# Shaping a minibinder against an acyl-CoA thioesterase

Our target is an acyl-CoA thioesterase from Candidatus Marinimicrobia, or possibly one domain of it. The site is an exposed beta strand, together with the helix and loops beside it.

Here is the target: MKYPFQVKYKVAFRDIDMHGVLHHSNFFYYCEKARVALLESSGLPYNSVIDLGLGLVLVEAKLRYFAPVKFDDILVLYLGVSEFKKTSFKILYSLEVNGKKVSEGHTHHVCINLDSGKPIKFPLKLIEAMKTYPVGT

And here is our starting minibinder, 72 residues long: GYYFFERLASYPRFFKHGAFELWIKAKGKKVFMRVKDENGKELKAEAKFKNEEEMYEKIDKIWEEFRKELNQ

Folding the sequences together gives this model.
């Protein structure tokens, strides 16, 4: 799997549980941060999506944990767009510390009109942004 | 219609020392959950819900049942 986008975060103390490891819920949080960064890098900051009256809502999440992540670790997230369709897409993630995979997974998102709450086709600008960072084989 | 996760709760905390997989999906008025531990033991469940609040209640209940069974 080839990931076209990466971002790094130093694991903050507030994200660590009493046993000195990253809380699992914060893996989803780091994935969200990386997804927002991907959109910004593709020329479409998340505020611009909201300003268009759109929401990119999460309808499915899957994450596998292989190894713990500790305070001060540099968490590297590799991600890209997969299965892009008229109203939905997936983001695939691979998370590493010191070159070693600690987690992998995906999130599945649907484009909705924020006023109606119903699925809506991606506008052209969002389509272009989503095609900037496709996952390769 | 779509039901979606605005926030995910802290579900797989008890697996911090072993590899595991957590999968959650909502479609229509059903939620589907699956967990798989490092030994390949897999648990699956689904539940119907009427609204978003009930969806999270069902997710929390299923997760607690998974946690109890996998910690044995």
């Amino acid at each position: 799997m080839k990931y076209p986008f990466q971002v790094k975060y130093k694991v903050a103390f507030r994200d660590i549980d009493m046993h000195g490891v990253l809380h699992h819920s914060n893996f989803f949080y780091y994935c969200e941060k990386a997804r927002v960064a991907l959109l910004e890098s593709s020329g479409l900051p998340y505020n611009s999506v909201i300003d268009l009256g759109l929401g990119l809502v999460l309808v499915e999440a899957k994450l596998r944990y292989f190894a713990p992540v500790k305070f001060d670790d540099i968490l590297v997230l590799y991600l890209g767009v997969s299965e892009f369709k008229k109203t939905s897409f997936k983001i695939l993630y691979s998370l590493e510390v010191n070159g070693k995979k600690v987690s992998e997974g995906h999130t599945h998102h649907v484009c909705i009109n924020l006023d109606s709450g119903k699925p809506i086709k991606f506008p052209l600008k969002l389509i272009e942004a989503m095609k900037t960072y496709p996952v390769g084989t | 219609g779509y039901y979606f996760f605005e926030r995910l709760a802290s579900y797989p905390r008890f697996f911090k020392h072993g590899a595991f997989e957590l999968w959650i999906k909502a479609k229509g008025k059903k939620v589907f959950m699956r967990v798989k531990d490092e030994n390949g033991k897999e648990l699956k469940a689904e539940a119907k819900f009427k609204n978003e609040e009930e969806m999270y209640e069902k997710i929390d209940k299923i997760w607690e049942e998974f946690r109890k069974e996998l910690n044995q």

Every structure and every effect here comes from computation, with nothing measured.

At the outset, binder residues 20 to 26 form a strand that pairs with the target's V59 to Y65, while the binder's first helix meets the target's S25, F28 and L58. Each trial mutates the best binder so far, which we'll call the baseline.

## Trial 1: W23->N and I24->Y

These mutations seem to hurt predicted binding. In the baseline, W23 hydrogen bonds to target E60 and lies against target K62, while I24 pairs its backbone with target A61. The variant can't be placed reliably, and we can't tell which mutation is responsible.

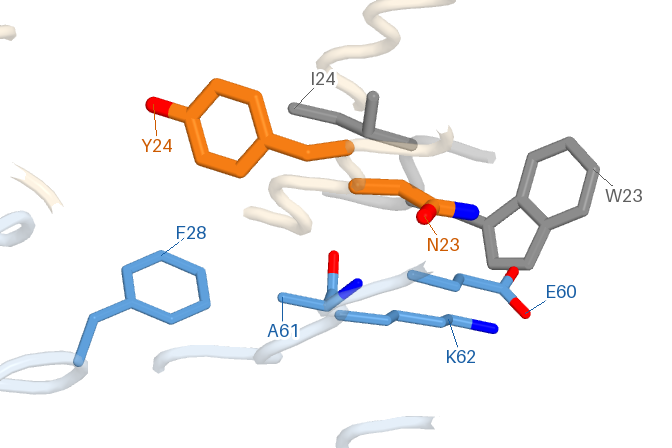
W23->N and I24->Y, with old side chains gray, new ones orange, and target F28, E60, A61 and K62 blue. Only one of the repeated predictions is pictured each time, with dashes for its possible hydrogen bonds; the text follows the consensus of the predictions, so the two can differ.

## Trial 2: E21->K and R34->E

With both charge reversals in place, predicted binding falls. Binder E21 forms salt bridges with target K62 and R64, whereas R34 has no consistent partner. Lysine at 21 would plausibly repel those positive charges, though the variant gives us no dependable pose to check.

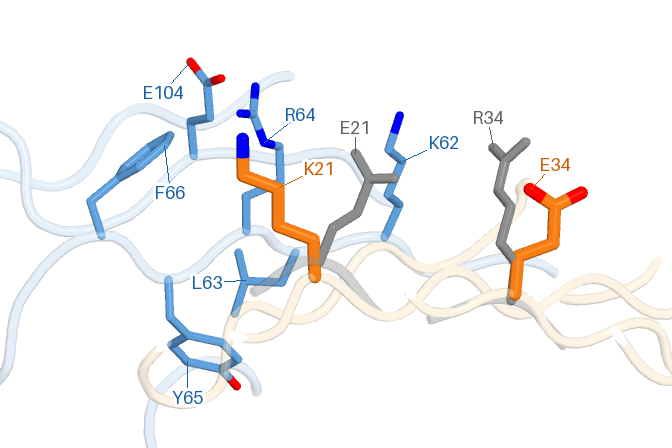
E21->K and R34->E, overlaid on the earlier pose near target K62 and R64.

## Trial 3: R13->L

With R13->L, modelled binding weakens. The arginine rests against target H24, and with leucine the binder's placement becomes uncertain. Perhaps this loop position prefers a polar side chain.

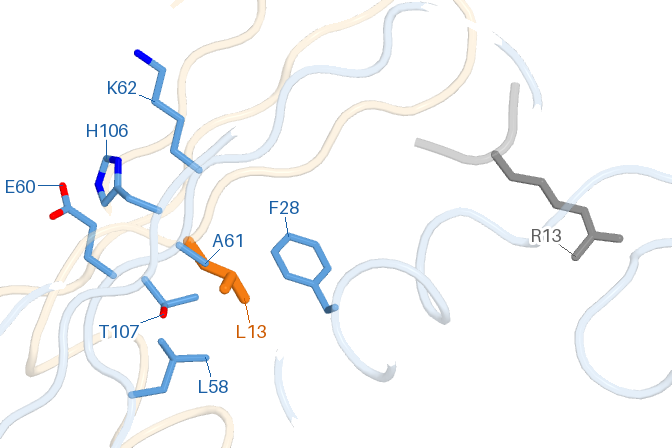
R13->L, overlaid on the earlier pose, with target F28, L58 and E60.

## Trial 4: H17->K and F20->T

Here predicted binding goes up sharply, and we have a new baseline. Threonine keeps the strand's backbone hydrogen bond to target Y65 but gives up the ring's packing. Binder L22 now leans on that tyrosine, and binder A19 gains a backbone hydrogen bond to target H24.

Removing the ring may let its neighbours settle closer. Loop position 17 makes no lasting contact either way, but we can't exclude its contribution.

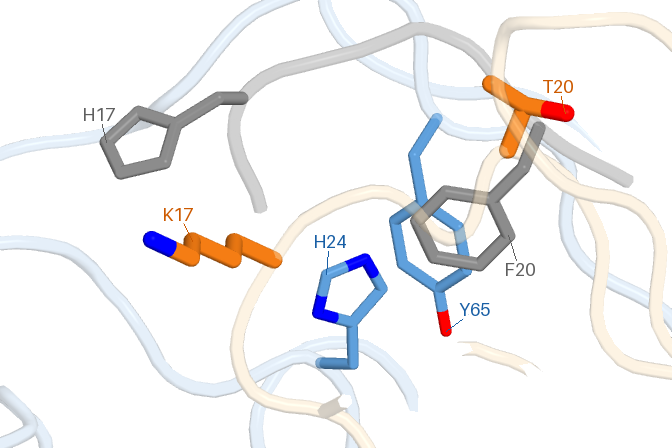
H17->K and F20->T, with target H24 and Y65.

## Trial 5: K16->I and L22->I

The binder bearing this pair is predicted to stick better than the baseline, so we keep both. Loop position 16 leaves target H19 and just grazes H24. Like leucine, I22 nestles among target H24, F28 and Y65, and binder F4 now reaches target V59. Isoleucine's branching may fit better, but the contacts don't settle it.

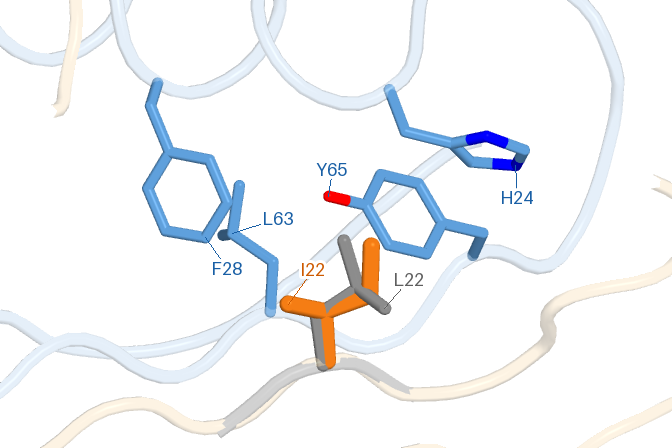
L22->I among target H24, F28, L63 and Y65.

## Trial 6: F15->R and I22->W

This pair seems to hurt binding in the prediction. Loop position 15 moves from target H24 to H23. Tryptophan keeps isoleucine's partners, but binder F4 loses target V59. The cost could come from bulk at 22 or charge at 15.

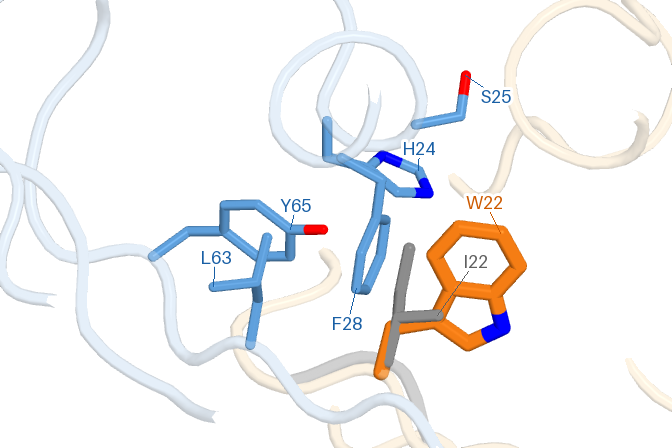
I22->W beside target H24, F28 and Y65.

## Trial 7: A9->L and I16->K

With these in place, computed binding falls. Helix position 9 trades target Y29 for F28, and K16 only brushes target H19 and H24. The whole binder shifts, separating its L8 from target L58 and its F14 from target S25, and breaking its E21 salt bridge to target K62. Either mutation could be the cause.

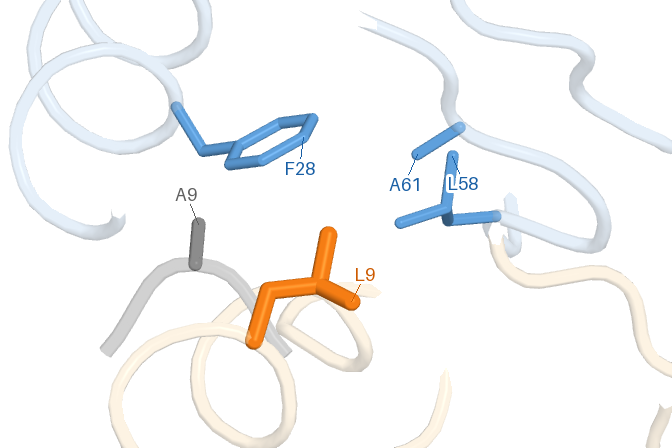
A9->L near target F28, L58 and A61, with the old binder overlaid on the new pose.

## Trial 8: F5->L

With F5->L, predicted binding improves, and the mutation joins the baseline. Phenylalanine lies across target L58 and V59. Leucine concentrates on target L58 and recovers a backbone hydrogen bond we saw at the start, while binder I16 gains one to target H24. A smaller hydrophobic side chain probably seats this helix more comfortably.

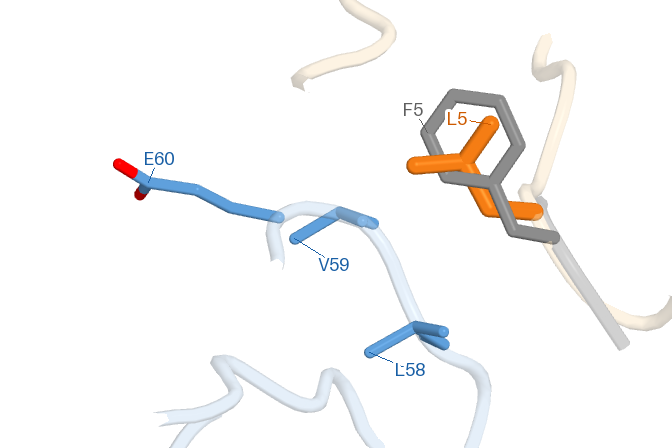
F5->L beside target L58, V59 and E60.

## Trial 9: F15->L and I24->Y

This time predicted binding stays put, and so does the baseline. Position 15 swaps target H24 for D17 and H23, while Y24 keeps its strand pairing and reaches target F28. Since tyrosine is tolerated here, suspicion in trial 1 moves toward W23->N, although the surrounding sequence differs.

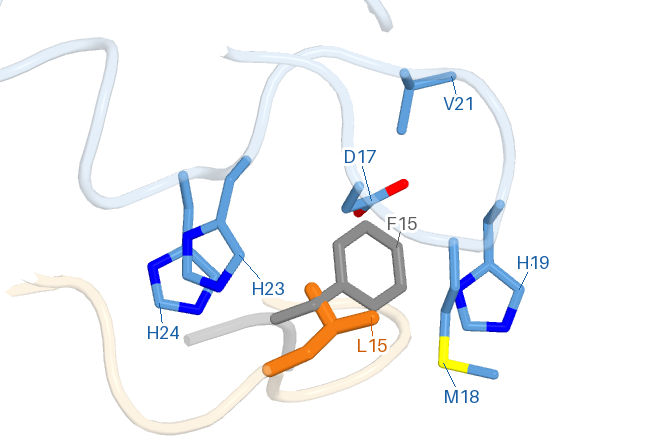
F15->L with target D17, H23 and H24.

## Trial 10: L8->A, I22->D and I24->F

The binder bearing these three is expected to stick far worse than the baseline. Alanine loses the helix's hold at position 8 on target F28 and L58. D22 hydrogen bonds to target Y65 but loses H24, and puts a charge among aromatic rings. Both changes look costly, and F24's new contact with target F28 doesn't rescue the design.

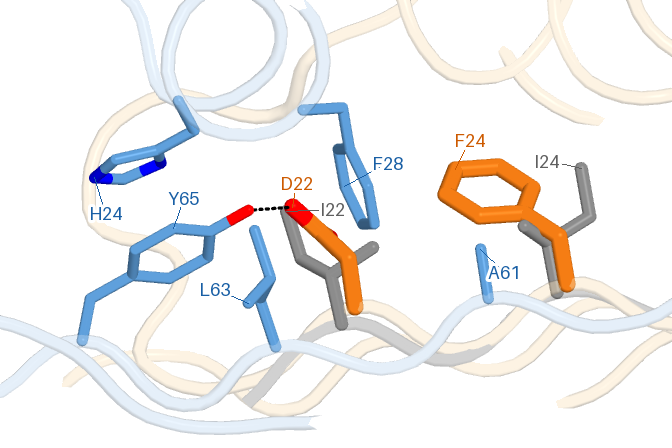
I22->D and I24->F near target F28, A61 and Y65.

## Trial 11: F4->D and A19->L

These loop mutations seem to help predicted binding, and we carry both forward. Position 4 gives up target V59 and I112, stays against V57, and now hydrogen bonds to the target's L58 backbone. Binder Y2 picks up target V59 and V110, while L19, like alanine, touches target H24.

The I16 hydrogen bond and the E21 bridge to target K62 disappear. Aspartate may work here because it finds a backbone partner, but we can't separate its effect from leucine's.

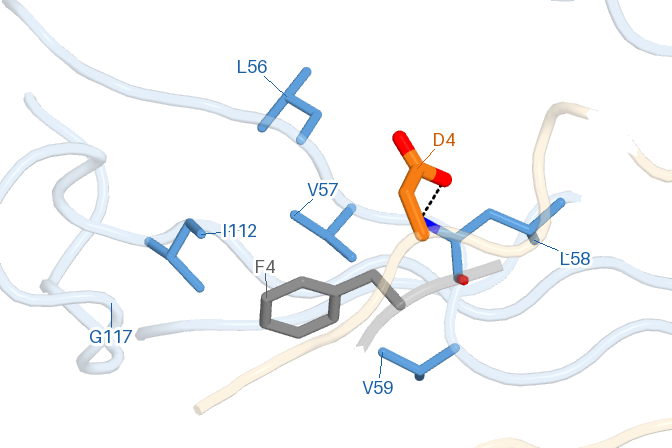
F4->D beside target V57, L58, V59 and I112.

## Trial 12: Y2->M and R13->N

With these loop mutations in place, modelled binding stays level, so neither is kept. Methionine covers target V110, I112 and P119 but misses tyrosine's contact with V59. Asparagine hydrogen bonds to target H23, which arginine only skims. The loss and gain may cancel.

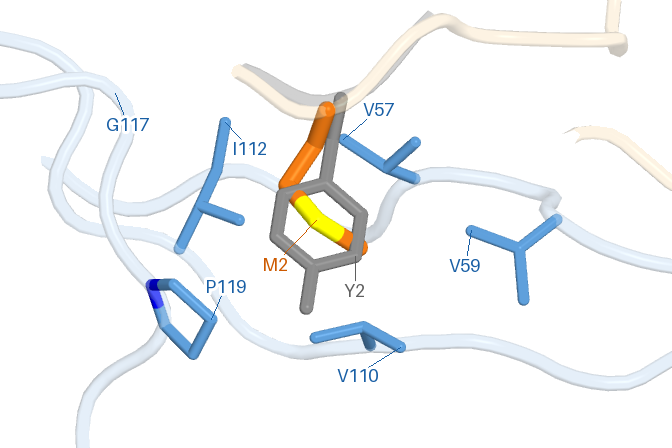
Y2->M with target V59, V110, I112 and P119.

## Trial 13: F15->P

With F15->P, computed binding holds steady. Phenylalanine touches target H19 and H24, whereas proline meets target D17, M18, H19 and H23. Touching more neighbours brings no evident advantage, and the baseline stands.

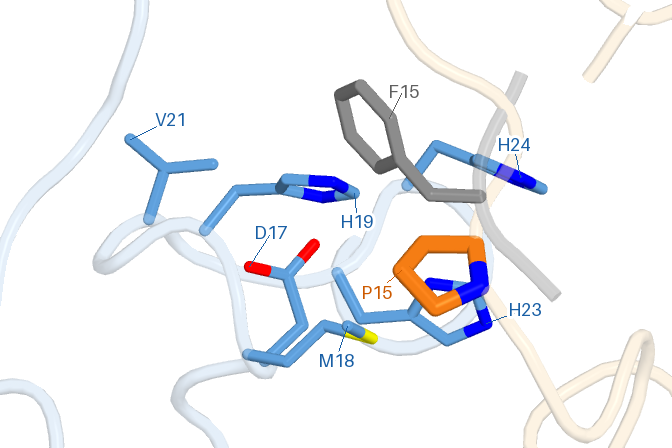
F15->P beside target D17, M18, H19 and H23.

## Trial 14: F15->M

Predicted binding stays put again. Methionine leaves the target's histidines for its D17 and M18, and binder F14 gains a backbone hydrogen bond to target H23. This position appears to accept several nonpolar shapes, and we stay with phenylalanine.

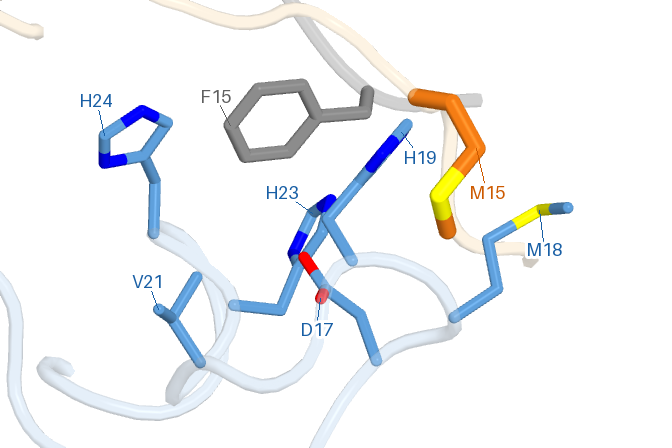
F15->M with target D17, M18, H19 and H24.

## Trial 15: R13->S and K25->R

The binder bearing this pair is predicted to stick about as well as the baseline, which we retain. Serine turns a glancing contact with target H23 into a hydrogen bond. On the strand, arginine lies against target E60 as lysine does, preserving a positive charge beside a negative one.

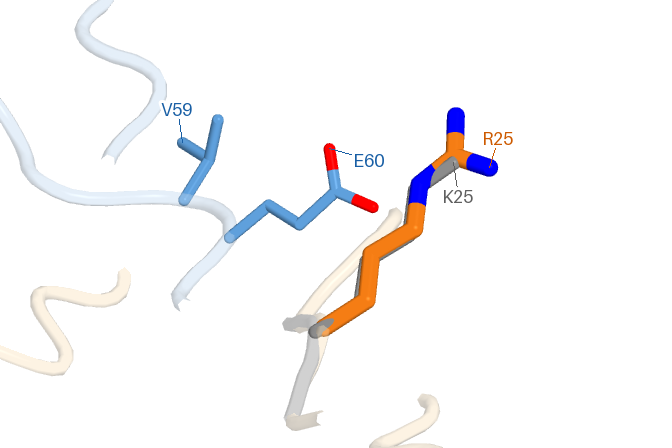
K25->R beside target V59 and E60.

## Trial 16: F15->R, I24->E and K25->A

This combination seems to hurt predicted binding badly, and no trustworthy pose emerges. In the baseline, F15 touches target H19 and H24, I24 pairs with target A61, and K25 meets target E60. Adding an acid while removing lysine may make the strand unwelcome near that glutamate, though arginine at 15 could contribute.

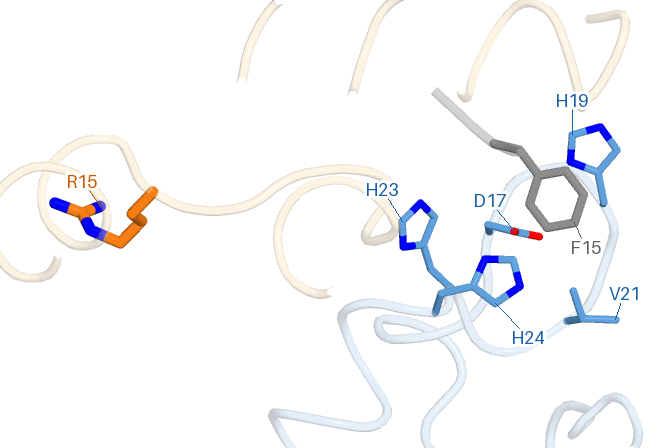
F15->R, overlaid on the earlier pose near target H19, H23 and H24.

## Trial 17: I24->M and K25->L

With these in place, predicted binding falls steeply. Yet M24 still pairs with target A61, and L25 still touches target E60, so the contacts don't explain the drop. As in trial 16, the positive charge at 25 is gone, but both trials also change position 24.

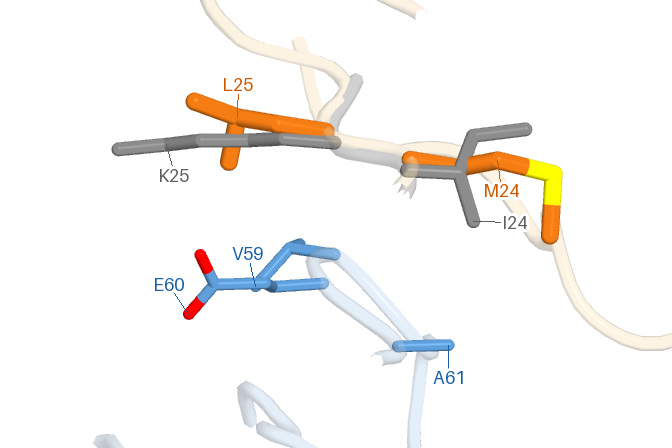
I24->M and K25->L along target V59, E60 and A61.

## Trial 18: A9->L, F15->P and A26->V

With these three, modelled binding improves, and all enter the baseline. L9 leaves target Y29 for the hydrophobic patch of F28, L58 and A61. P15 lies against target D17, M18 and H19, and V26 adds side-chain packing to its backbone bond with target V59.

Proline alone was neutral, and L9 lost alongside I16->K. Fuller hydrophobic packing is a plausible explanation, but the credit belongs to the combination.

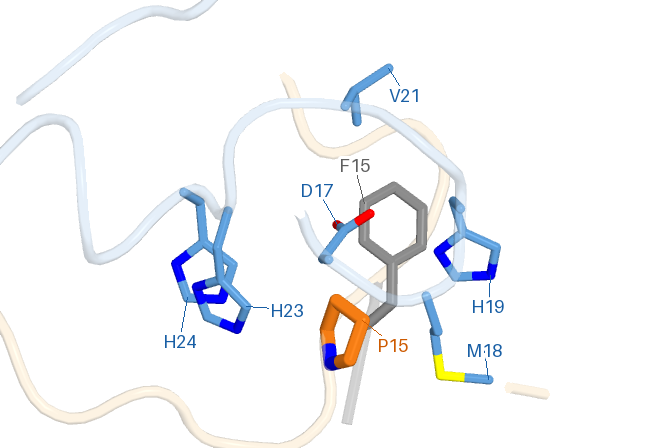
F15->P with target D17, M18 and H19.

## Trial 19: Y11->F and V26->L

Here computed binding stays about the same, and we keep neither mutation. Either ring at loop position 11 only grazes target S25. L26 retains the backbone bond to target V59 but loses valine's packing, suggesting that this packing isn't essential.

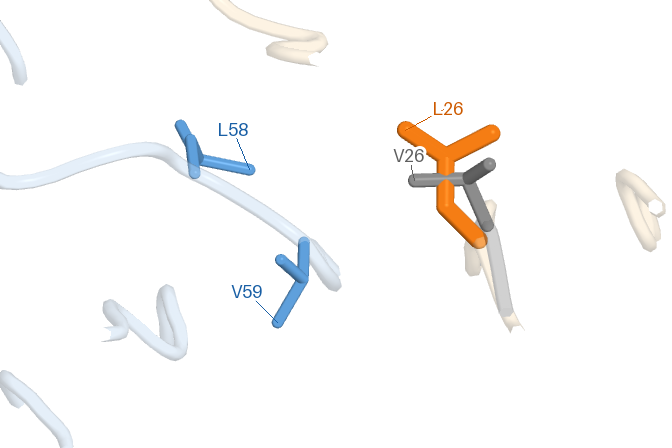
V26->L beside target L58 and V59.

## What this target wants

Our best design comes from trial 18 and is predicted to bind far better than the start. It carries F4->D, F5->L, A9->L, F15->P, K16->I, H17->K, A19->L, F20->T, L22->I and A26->V.

Here is its sequence: GYYDLERLLSYPRFPIKGLTEIWIKVKGKKVFMRVKDENGKELKAEAKFKNEEEMYEKIDKIWEEFRKELNQ

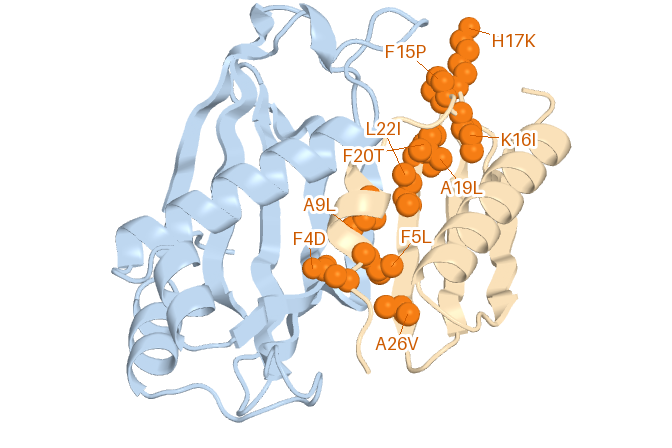
The final complex, with the target pale blue, the binder pale orange, and side chains that differ from the start as orange spheres.

The predictions favor a binder strand, positions 20 to 26, paired with the target's V59 to Y65. Along it, they favor a small threonine at 20 and isoleucine at 22, tucked against target H24, F28 and Y65. Binder E21, W23 and a positive residue at 25 complement the target's charged row of R64, K62 and E60.

Beside the strand, they favor leucines at 5 and 9 against target L58, aspartate at 4 reaching the target's backbone, and tyrosine or methionine at 2 over target V110 and I112. The loop is more forgiving, accepting several polar residues at 13 and nonpolar ones at 15.

What should we avoid? The predictions disfavor leucine at 13. They also disfavor variants that reverse the charge at 21, put aspartate or tryptophan at 22, shrink L8 or W23, place arginine at 15, or remove the positive charge at 25. Those mutations all came with others, so treat each as a warning that still needs its own test.